# Designing a minibinder for a MarR family regulator

The target is a bacterial MarR family transcriptional regulator.

Target sequence: MARTHKKVRFLPKGKRKHTEASAAKGVEEVLRILEGRWKLVILFHLFGGQVRRFSELRRSIPLVSEKMLIQQLRHMERDGVVRRFVHHQVPPKVEYSLTDWGQALCPALDALLTWVERRPSTEAVPIRPNHGTPLRTIDRASSAHQTD

Starting binder: SNREELARLLRESLDDEELTREAAREFKRRLTEIFERMVRNGELGIFVEVYLRGLIERTARLIRLGDEDEMRRRLKALIRSAIKFVAEVQEFNQ

Predicted starting complex, target first:
């Protein structure tokens, strides 16, 4: 009778939280959180668990503008991936790090890398010395216009 | 397994109420040994490896703090986060 259940986990292993429809929306949300030119680059500079000042991030990503870096970090903070800490001193010091939830993207992205590595080789076409028409993303096709 | 050894090291160090600077150096040494074995054996994905290398580097910086009480406080917080991270990796791989 004193053999009580010890509950050492928050959720039972293997329990699903999604139907097929809600799973599709969940994946769309993942893509929204990670999508964009700069979010993955910012994540890469934070995945070591380091606390970084804004100026350090900017120097590590020299192609990003100050305005764009602020905007991307604000989005990532809003999404709960990045924590922002402001030291109220003169001049103010602003620091960024990953939340625990943001840090947990590491094994998720590693799993995605494993998946893409299993892509059949004939369909994984690198840009080879063919030197043909460059590949374009949807974003690059928008305002560039010059090849017309 | 190396993952079990890592989890055990993190818990032992968190539970060490006296976590002295010498104990922190031993923690870093053992952490580095486990990490290097995991890398040699191909046990880590790229991003998990980045985190663990960063953990070693952050531990080294904390050990250099002059105030041992501040070092202990910050190292314990770091170890708590590492325990959560290792648990996430284990859940993901099941």
């Amino acid at each position: 009778m004193a053999r009580t259940h010890k509950k050492v986990r928050f959720l039972p292993k293997g329990k699903r939280k999604h139907t097929e429809a809600s799973a599709a929306k969940g994946v769309e949300e993942v893509l929204r959180i990670l999508e964009g030119r700069w979010k993955l680059v910012i994540l890469f500079h934070l995945f070591g668990g380091q606390v970084r000042r804004f100026s350090e991030l900017r120097r590590s990503i020299p192609l990003v503008s100050e305005k764009m870096l602020i905007q991307q970090l604000r989005h990532m903070e809003r999404d709960g991936v990045v924590r922002r800490f402001v030291h109220h001193q003169v001049p103010p010091k602003v620091e960024y790090s990953l939340t625990d939830w943001g840090q947990a993207l590491c094994p998720a992205l590693d799993a995605l890398l494993t998946w893409v590595e299993r892509r059949p080789s004939t369909e994984a076409v690198p840009i080879r010395p063919n030197h043909g028409t460059p590949l374009r993303t949807i974003d690059r096709a928008s305002s560039a216009h010059q090849t017309d | 397994s190396n993952r079990e050894e890592l989890a055990r090291l993190l818990r032992e160090s968190l539970d060490d109420e006296e976590l002295t600077r010498e104990a922190a150096r031993e923690f870093k040494r053992r952490l580095t040994e486990i990490f290097e074995r995991m890398v040699r054996n191909g046990e880590l994905g790229i991003f998990v490896e980045v985190y663990l290398r960063g953990l070693i580097e952050r531990t080294a910086r904390l050990i250099r703090l002059g105030d041992e009480d501040e070092m202990r406080r910050r190292l314990k917080a770091l170890i708590r986060s590492a325990i959560k991270f290792v648990a996430e990796v284990q859940e993901f791989n099941q």

The structures and binding effects described here may be plausible, but they are computed, not measured.

## Helices 3 and 4 of the binder

How would you categorise F47G/K84H: affinity-enhancing, affinity-reducing or affinity-neutral? Binder F47, in helix 3, lies against target F47, C106, L109, D110 and L113, with a backbone hydrogen bond to D110. K84, in helix 4, forms a salt bridge with target D100.

Prediction: Strongly affinity-reducing. No reliable complex emerges. Glycine removes a ring from a largely hydrophobic patch and histidine is mostly uncharged, so either could be responsible.

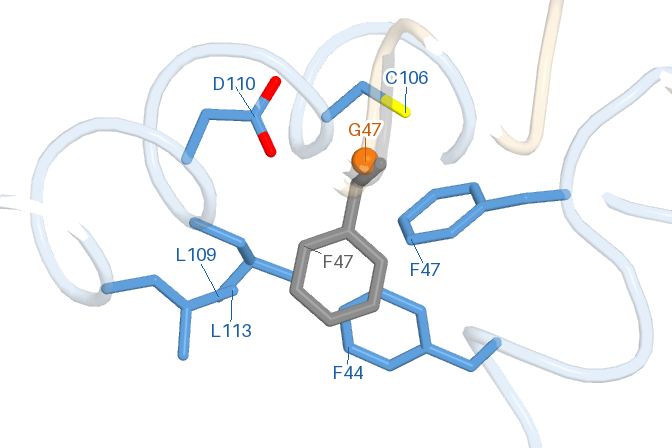
F47G, with the old side chain gray, the new residue orange, and target residues including F47, L109 and L113 blue. The close-ups each come from a single predicted structure, whose polar contacts are dashed; some don't hold up in repeat predictions, and the text doesn't count them.

Does I46L/F47N/V50D affect binding? Binder I46 hydrogen-bonds through its backbone to target D110, F47 fills the hydrophobic patch, and V50 touches target F47.

Prediction: It seems to: binding weakens greatly. The binder cannot be placed with confidence, plausibly because two polar side chains now face a greasy surface.

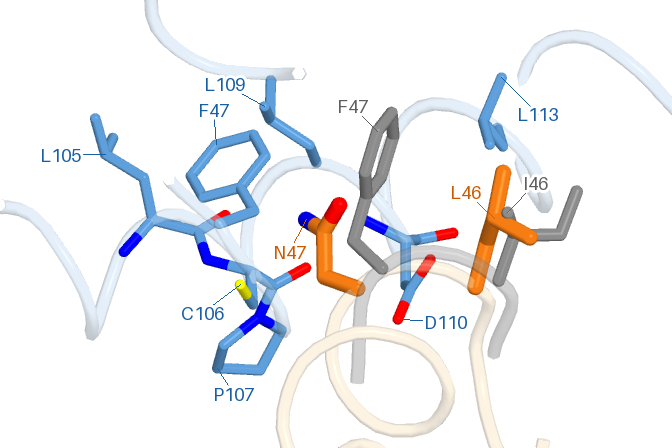
F47N and I46L, overlaid on the earlier pose, near target F47, D110 and L113.

Will the target be bound less tightly after I46Y/E88A? Binder I46 makes its backbone bond to target D110, and E88, in helix 4, rests on target A104.

Prediction: No, more tightly, and this variant becomes the running best. Y46 keeps the backbone bond, A88 hardly reaches A104, and binder F47 gains contact with target F44. Snugger packing may explain the gain, though neither substitution can be credited alone.

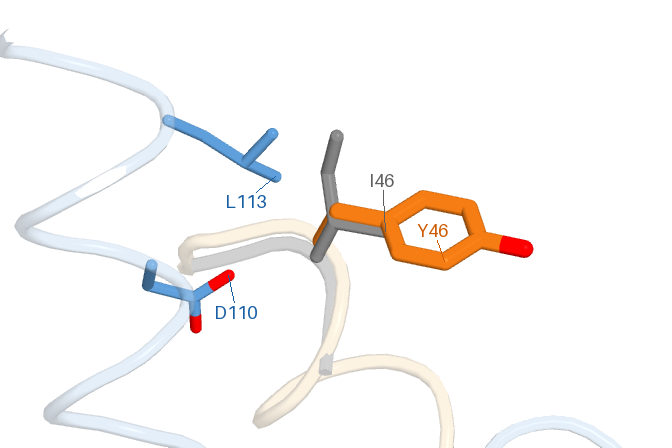
I46Y beside target D110 and L113.

Would G45V/F92W tighten or loosen the grip? Binder G45, in the loop before helix 3, grazes target D110. F92, in helix 4, covers target P107, A108 and A111.

Prediction: Loosen it sharply. No dependable pose remains. Valine may strain a loop suited to glycine, or tryptophan may be too bulky for this surface.

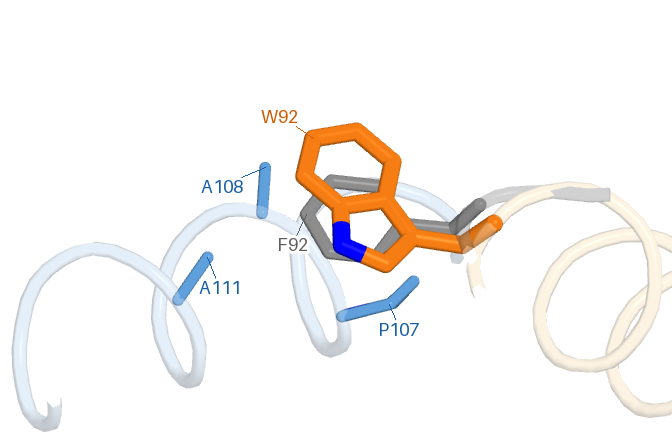
F92W with target P107, A108 and A111.

Is A88V affinity-enhancing, affinity-reducing or affinity-neutral? Binder A88 only brushes target A104.

Prediction: Affinity-neutral, so A88 stays. Valine restores packing against A104, but that contact apparently adds little.

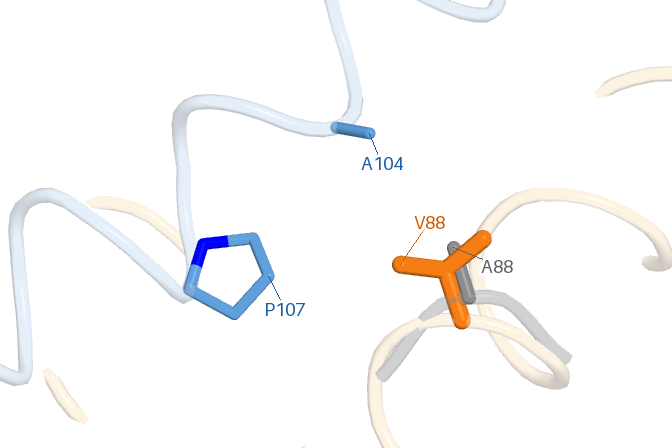
A88V near target A104 and P107, with the old binder overlaid on the new pose.

Does V48T/L55D change how the binder holds the target? In helix 3, V48 sits on target C106 and P107 and bonds through its backbone to D110, while L55 skims target G48.

Prediction: It seems to: binding is much weaker, with no trustworthy pose. Threonine brings a hydroxyl to a nonpolar contact, and aspartate could destabilise the binder's own fold.

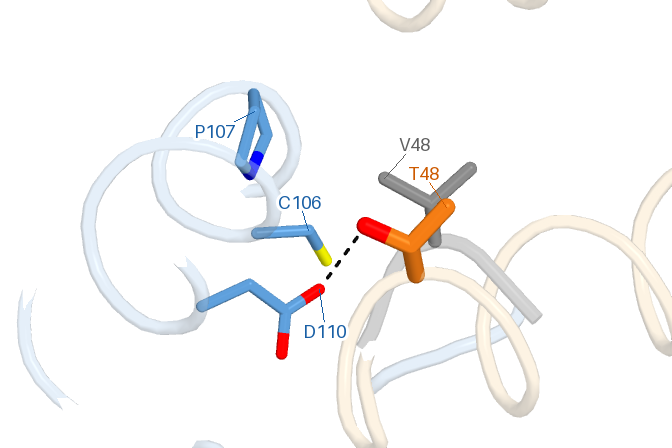
V48T with target C106, P107 and D110.

Will K84R leave the target less tightly bound? Binder K84 lies against target D100 and forms a salt bridge with it.

Prediction: No, more tightly, and R84 joins the running best. The contacts are unchanged and so do not explain the gain, though arginine's broad charged tip may pair better with the carboxylate.

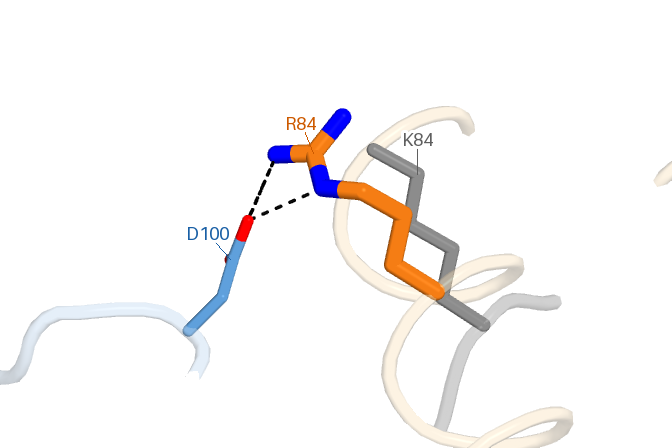
K84R beside target D100.

## Around target D110 and G49

Would G45N/F47N tighten or loosen the hold? Binder G45 is just within reach of target D110, and binder F47 occupies the patch that now includes target F44.

Prediction: Loosen it greatly. No credible complex forms. Loss of the ring is a likely cause, although the loop substitution may contribute.

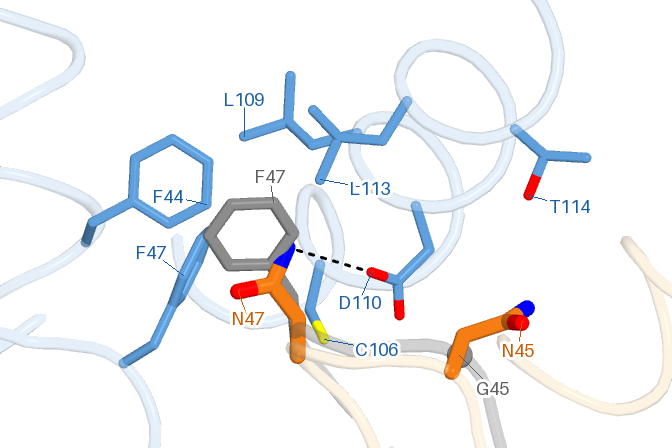
F47N and G45N near target F44, F47, D110 and L113.

Which is Y51R: affinity-enhancing, affinity-reducing or affinity-neutral? Binder Y51, in helix 3, leans on target Q103.

Prediction: Affinity-neutral, and Y51 is kept. Arginine touches target G49 and Q103 and hydrogen-bonds to the latter, perhaps just compensating for the lost ring.

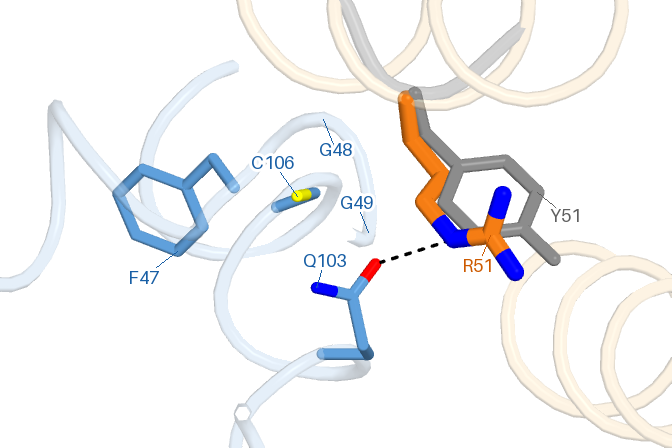
Y51R with target G49 and Q103.

Does Y51K/R58Q/F85M affect binding? Binder Y51 touches target Q103. R58, in helix 3, touches target G49 and hydrogen-bonds to its backbone, while F85, in helix 4, covers target Q103 and C106.

Prediction: It seems to: binding falls steeply, and the pose becomes uncertain. Trading two rings for flexible chains may remove too much packing, but the three effects cannot be separated.

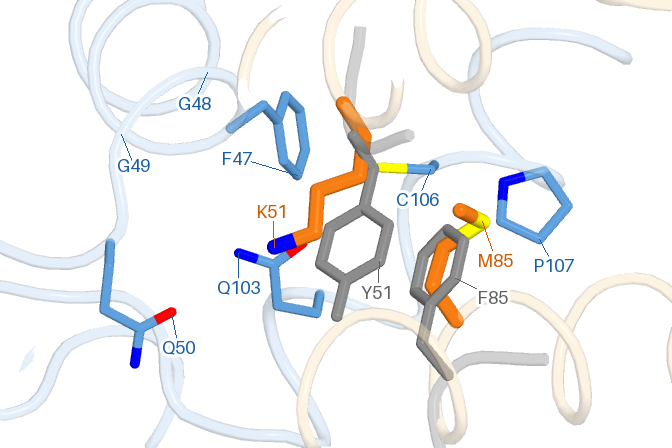
Y51K and F85M near target G49, Q103 and C106.

Will the target be held less tightly after G54L/S81H? Binder G54, in helix 3, barely meets target G48, and S81, in helix 4, barely meets target D100.

Prediction: Yes, much less tightly. L54 reaches target F47, while H81 touches target G48, G49 and Q103 and bonds to the G49 backbone. Binder Y51 gains target G48, but R58 loses its packing on G49. Despite the new contacts, the added bulk may displace this target loop.

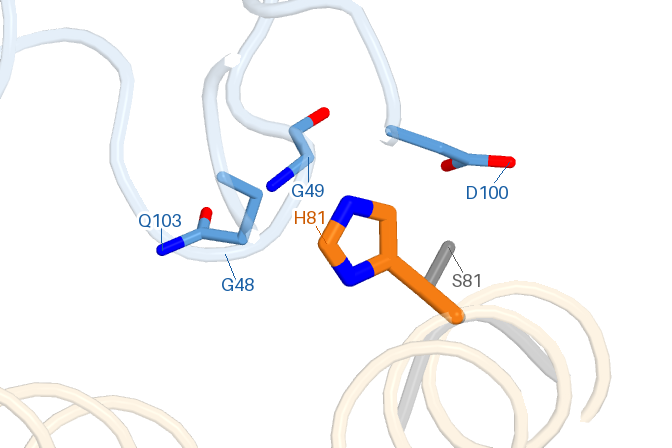
S81H near target G48, G49 and Q103, with the old binder overlaid on the new pose.

Would F47D tighten or loosen the grip? The binder's ring contacts target F44, F47, C106, L109, D110 and L113.

Prediction: Loosen it drastically, leaving no convincing pose. This lone substitution shows that position 47 matters. Aspartate probably fails to fill the patch, and would put a negative charge near target D110.

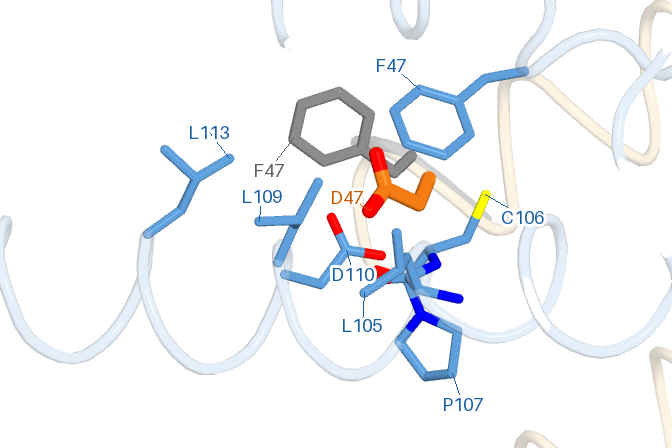
F47D, overlaid on the earlier pose, among target F47, L109, D110 and L113.

How would you categorise the effect of V50Q/R58K/F92I on affinity? Binder V50 touches target F47, R58 bonds to the target G49 backbone, and F92 covers target P107, A108 and A111.

Prediction: Strongly affinity-reducing. Q50 of the binder only grazes target G48, K58 bonds to the G48 backbone instead, and I92 misses A111. Binder F85 gains target P107, but this presumably cannot offset the lost hydrophobic packing.

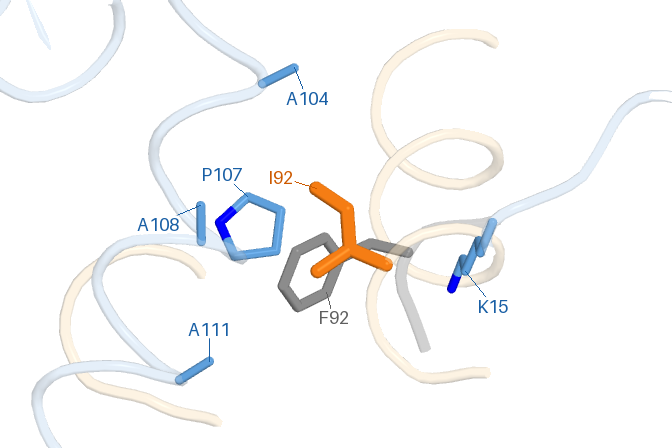
F92I with target P107, A108 and A111.

## The target-facing side of helix 3

Does Y46F affect binding? Binder Y46 now rests against target F44 and keeps its backbone bond to D110.

Prediction: It seems to: binding weakens. F46 retains both contacts, but binder F47 loses target F44. The hydroxyl may help position this end of the helix, though no hydrogen bond from it to the target is evident.

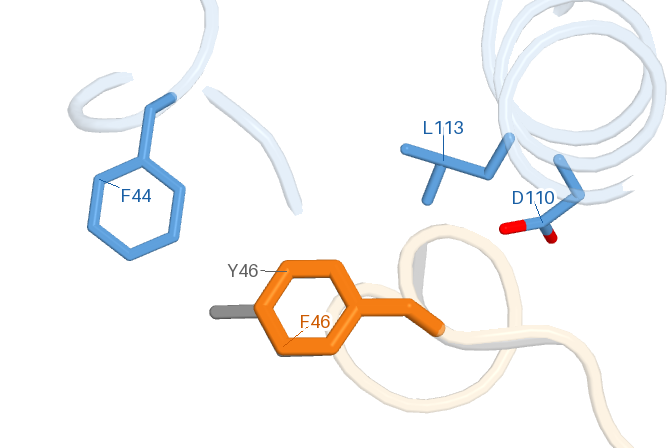
Y46F beside target F44, D110 and L113.

Will the target be bound less tightly after Y51L? Binder Y51 lies against target Q103.

Prediction: Yes, far less tightly, with no reliable placement. Tyrosine and arginine both offer long reach and a flat, polar end, which may suit Q103 better than leucine does. Lysine also lacks that flat group, but was not tried alone.

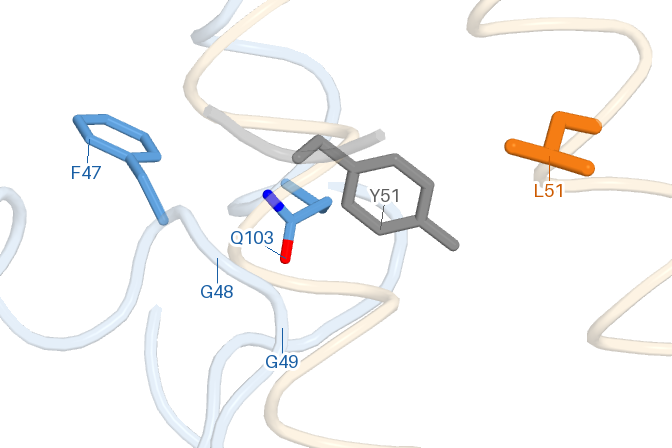
Y51L, overlaid on the earlier pose, near target G49 and Q103.

Would F47Y/V50A/R58Q tighten or loosen the hold? Binder F47 fills the hydrophobic patch, V50 touches target F47, and R58 bonds to the target G49 backbone.

Prediction: Tighten it, and all three enter the running best. Y47 keeps the patch apart from target F44, which A50 now touches. Q58 lies along target G49 and Q50 and bonds to the target V51 backbone. Binder Y46 gains target L113, and Y51 gains target F47 and G48. Helix 3 may settle more closely, but no single substitution can claim the gain.

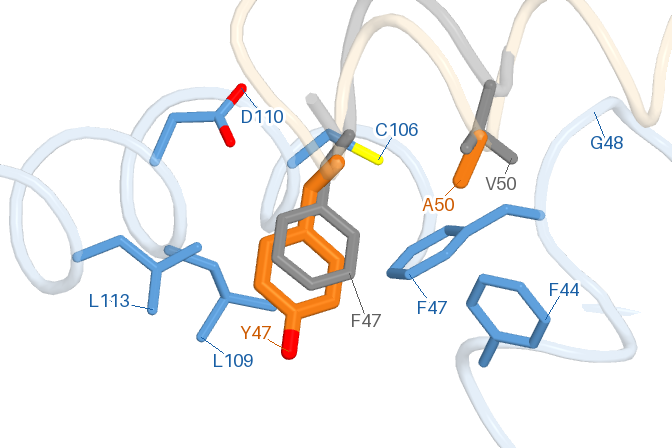
F47Y and V50A with target F44, F47, L109 and L113.

Is E57L affinity-enhancing, affinity-reducing or affinity-neutral? Binder E57, in helix 3, forms a salt bridge with target R52.

Prediction: Affinity-neutral, so E57 remains. Leucine gives up the bridge and scarcely touches target Q50, suggesting that this charge pair contributes little.

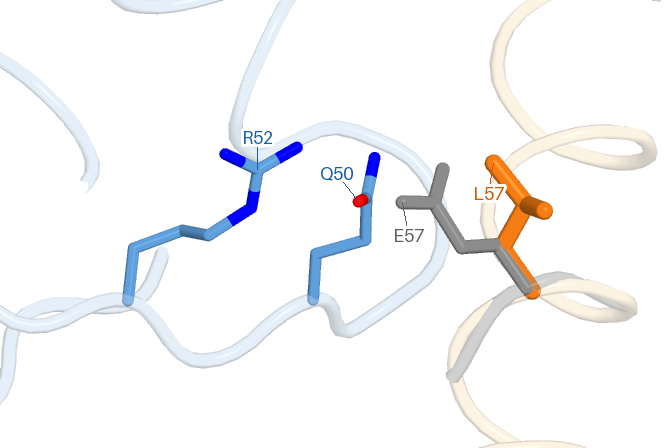
E57L near target Q50 and R52.

## What this target wants

The best design carries I46Y/F47Y/V50A/R58Q/K84R/E88A. It has a confidently modelled interface and is predicted to bind far better than the starting binder.

Final binder: SNREELARLLRESLDDEELTREAAREFKRRLTEIFERMVRNGELGYYVEAYLRGLIEQTARLIRLGDEDEMRRRLKALIRSAIRFVAAVQEFNQ

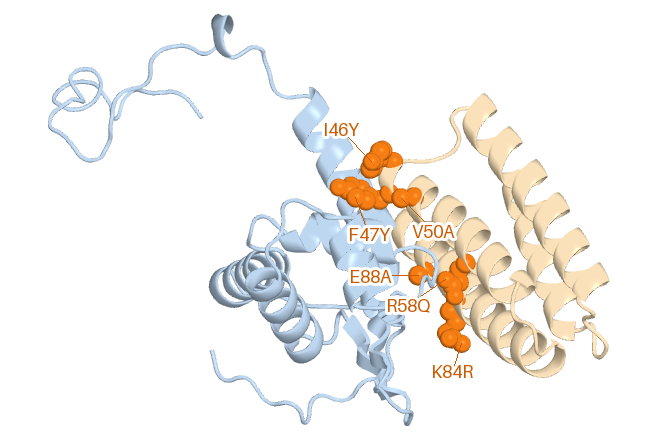
The final complex, with the target pale blue, the binder pale orange, and side chains that differ from the start as orange spheres.

The predictions favor an aromatic ring at binder position 47, against target F47, C106, L109 and L113, with the backbone of binder residues 46 to 48 hydrogen-bonding to target D110. They prefer tyrosine to phenylalanine at 46, tyrosine or arginine at 51 beside target Q103, and arginine to lysine at 84 opposite target D100.

Binder V48, F85, V89 and F92 supply nonpolar packing along the target helix around P107, though none was varied alone. A50 and Q58 are favored in combination with Y47, while positions 57 and 88 tolerate the swaps tried.

The clearest things to avoid are aspartate at 47 and leucine at 51. Combined substitutions also caution against glycine or asparagine at 47, polar residues at 48, 50 and 55, replacing G45 or F92, and adding bulk at 54 and 81, even when it creates new contacts.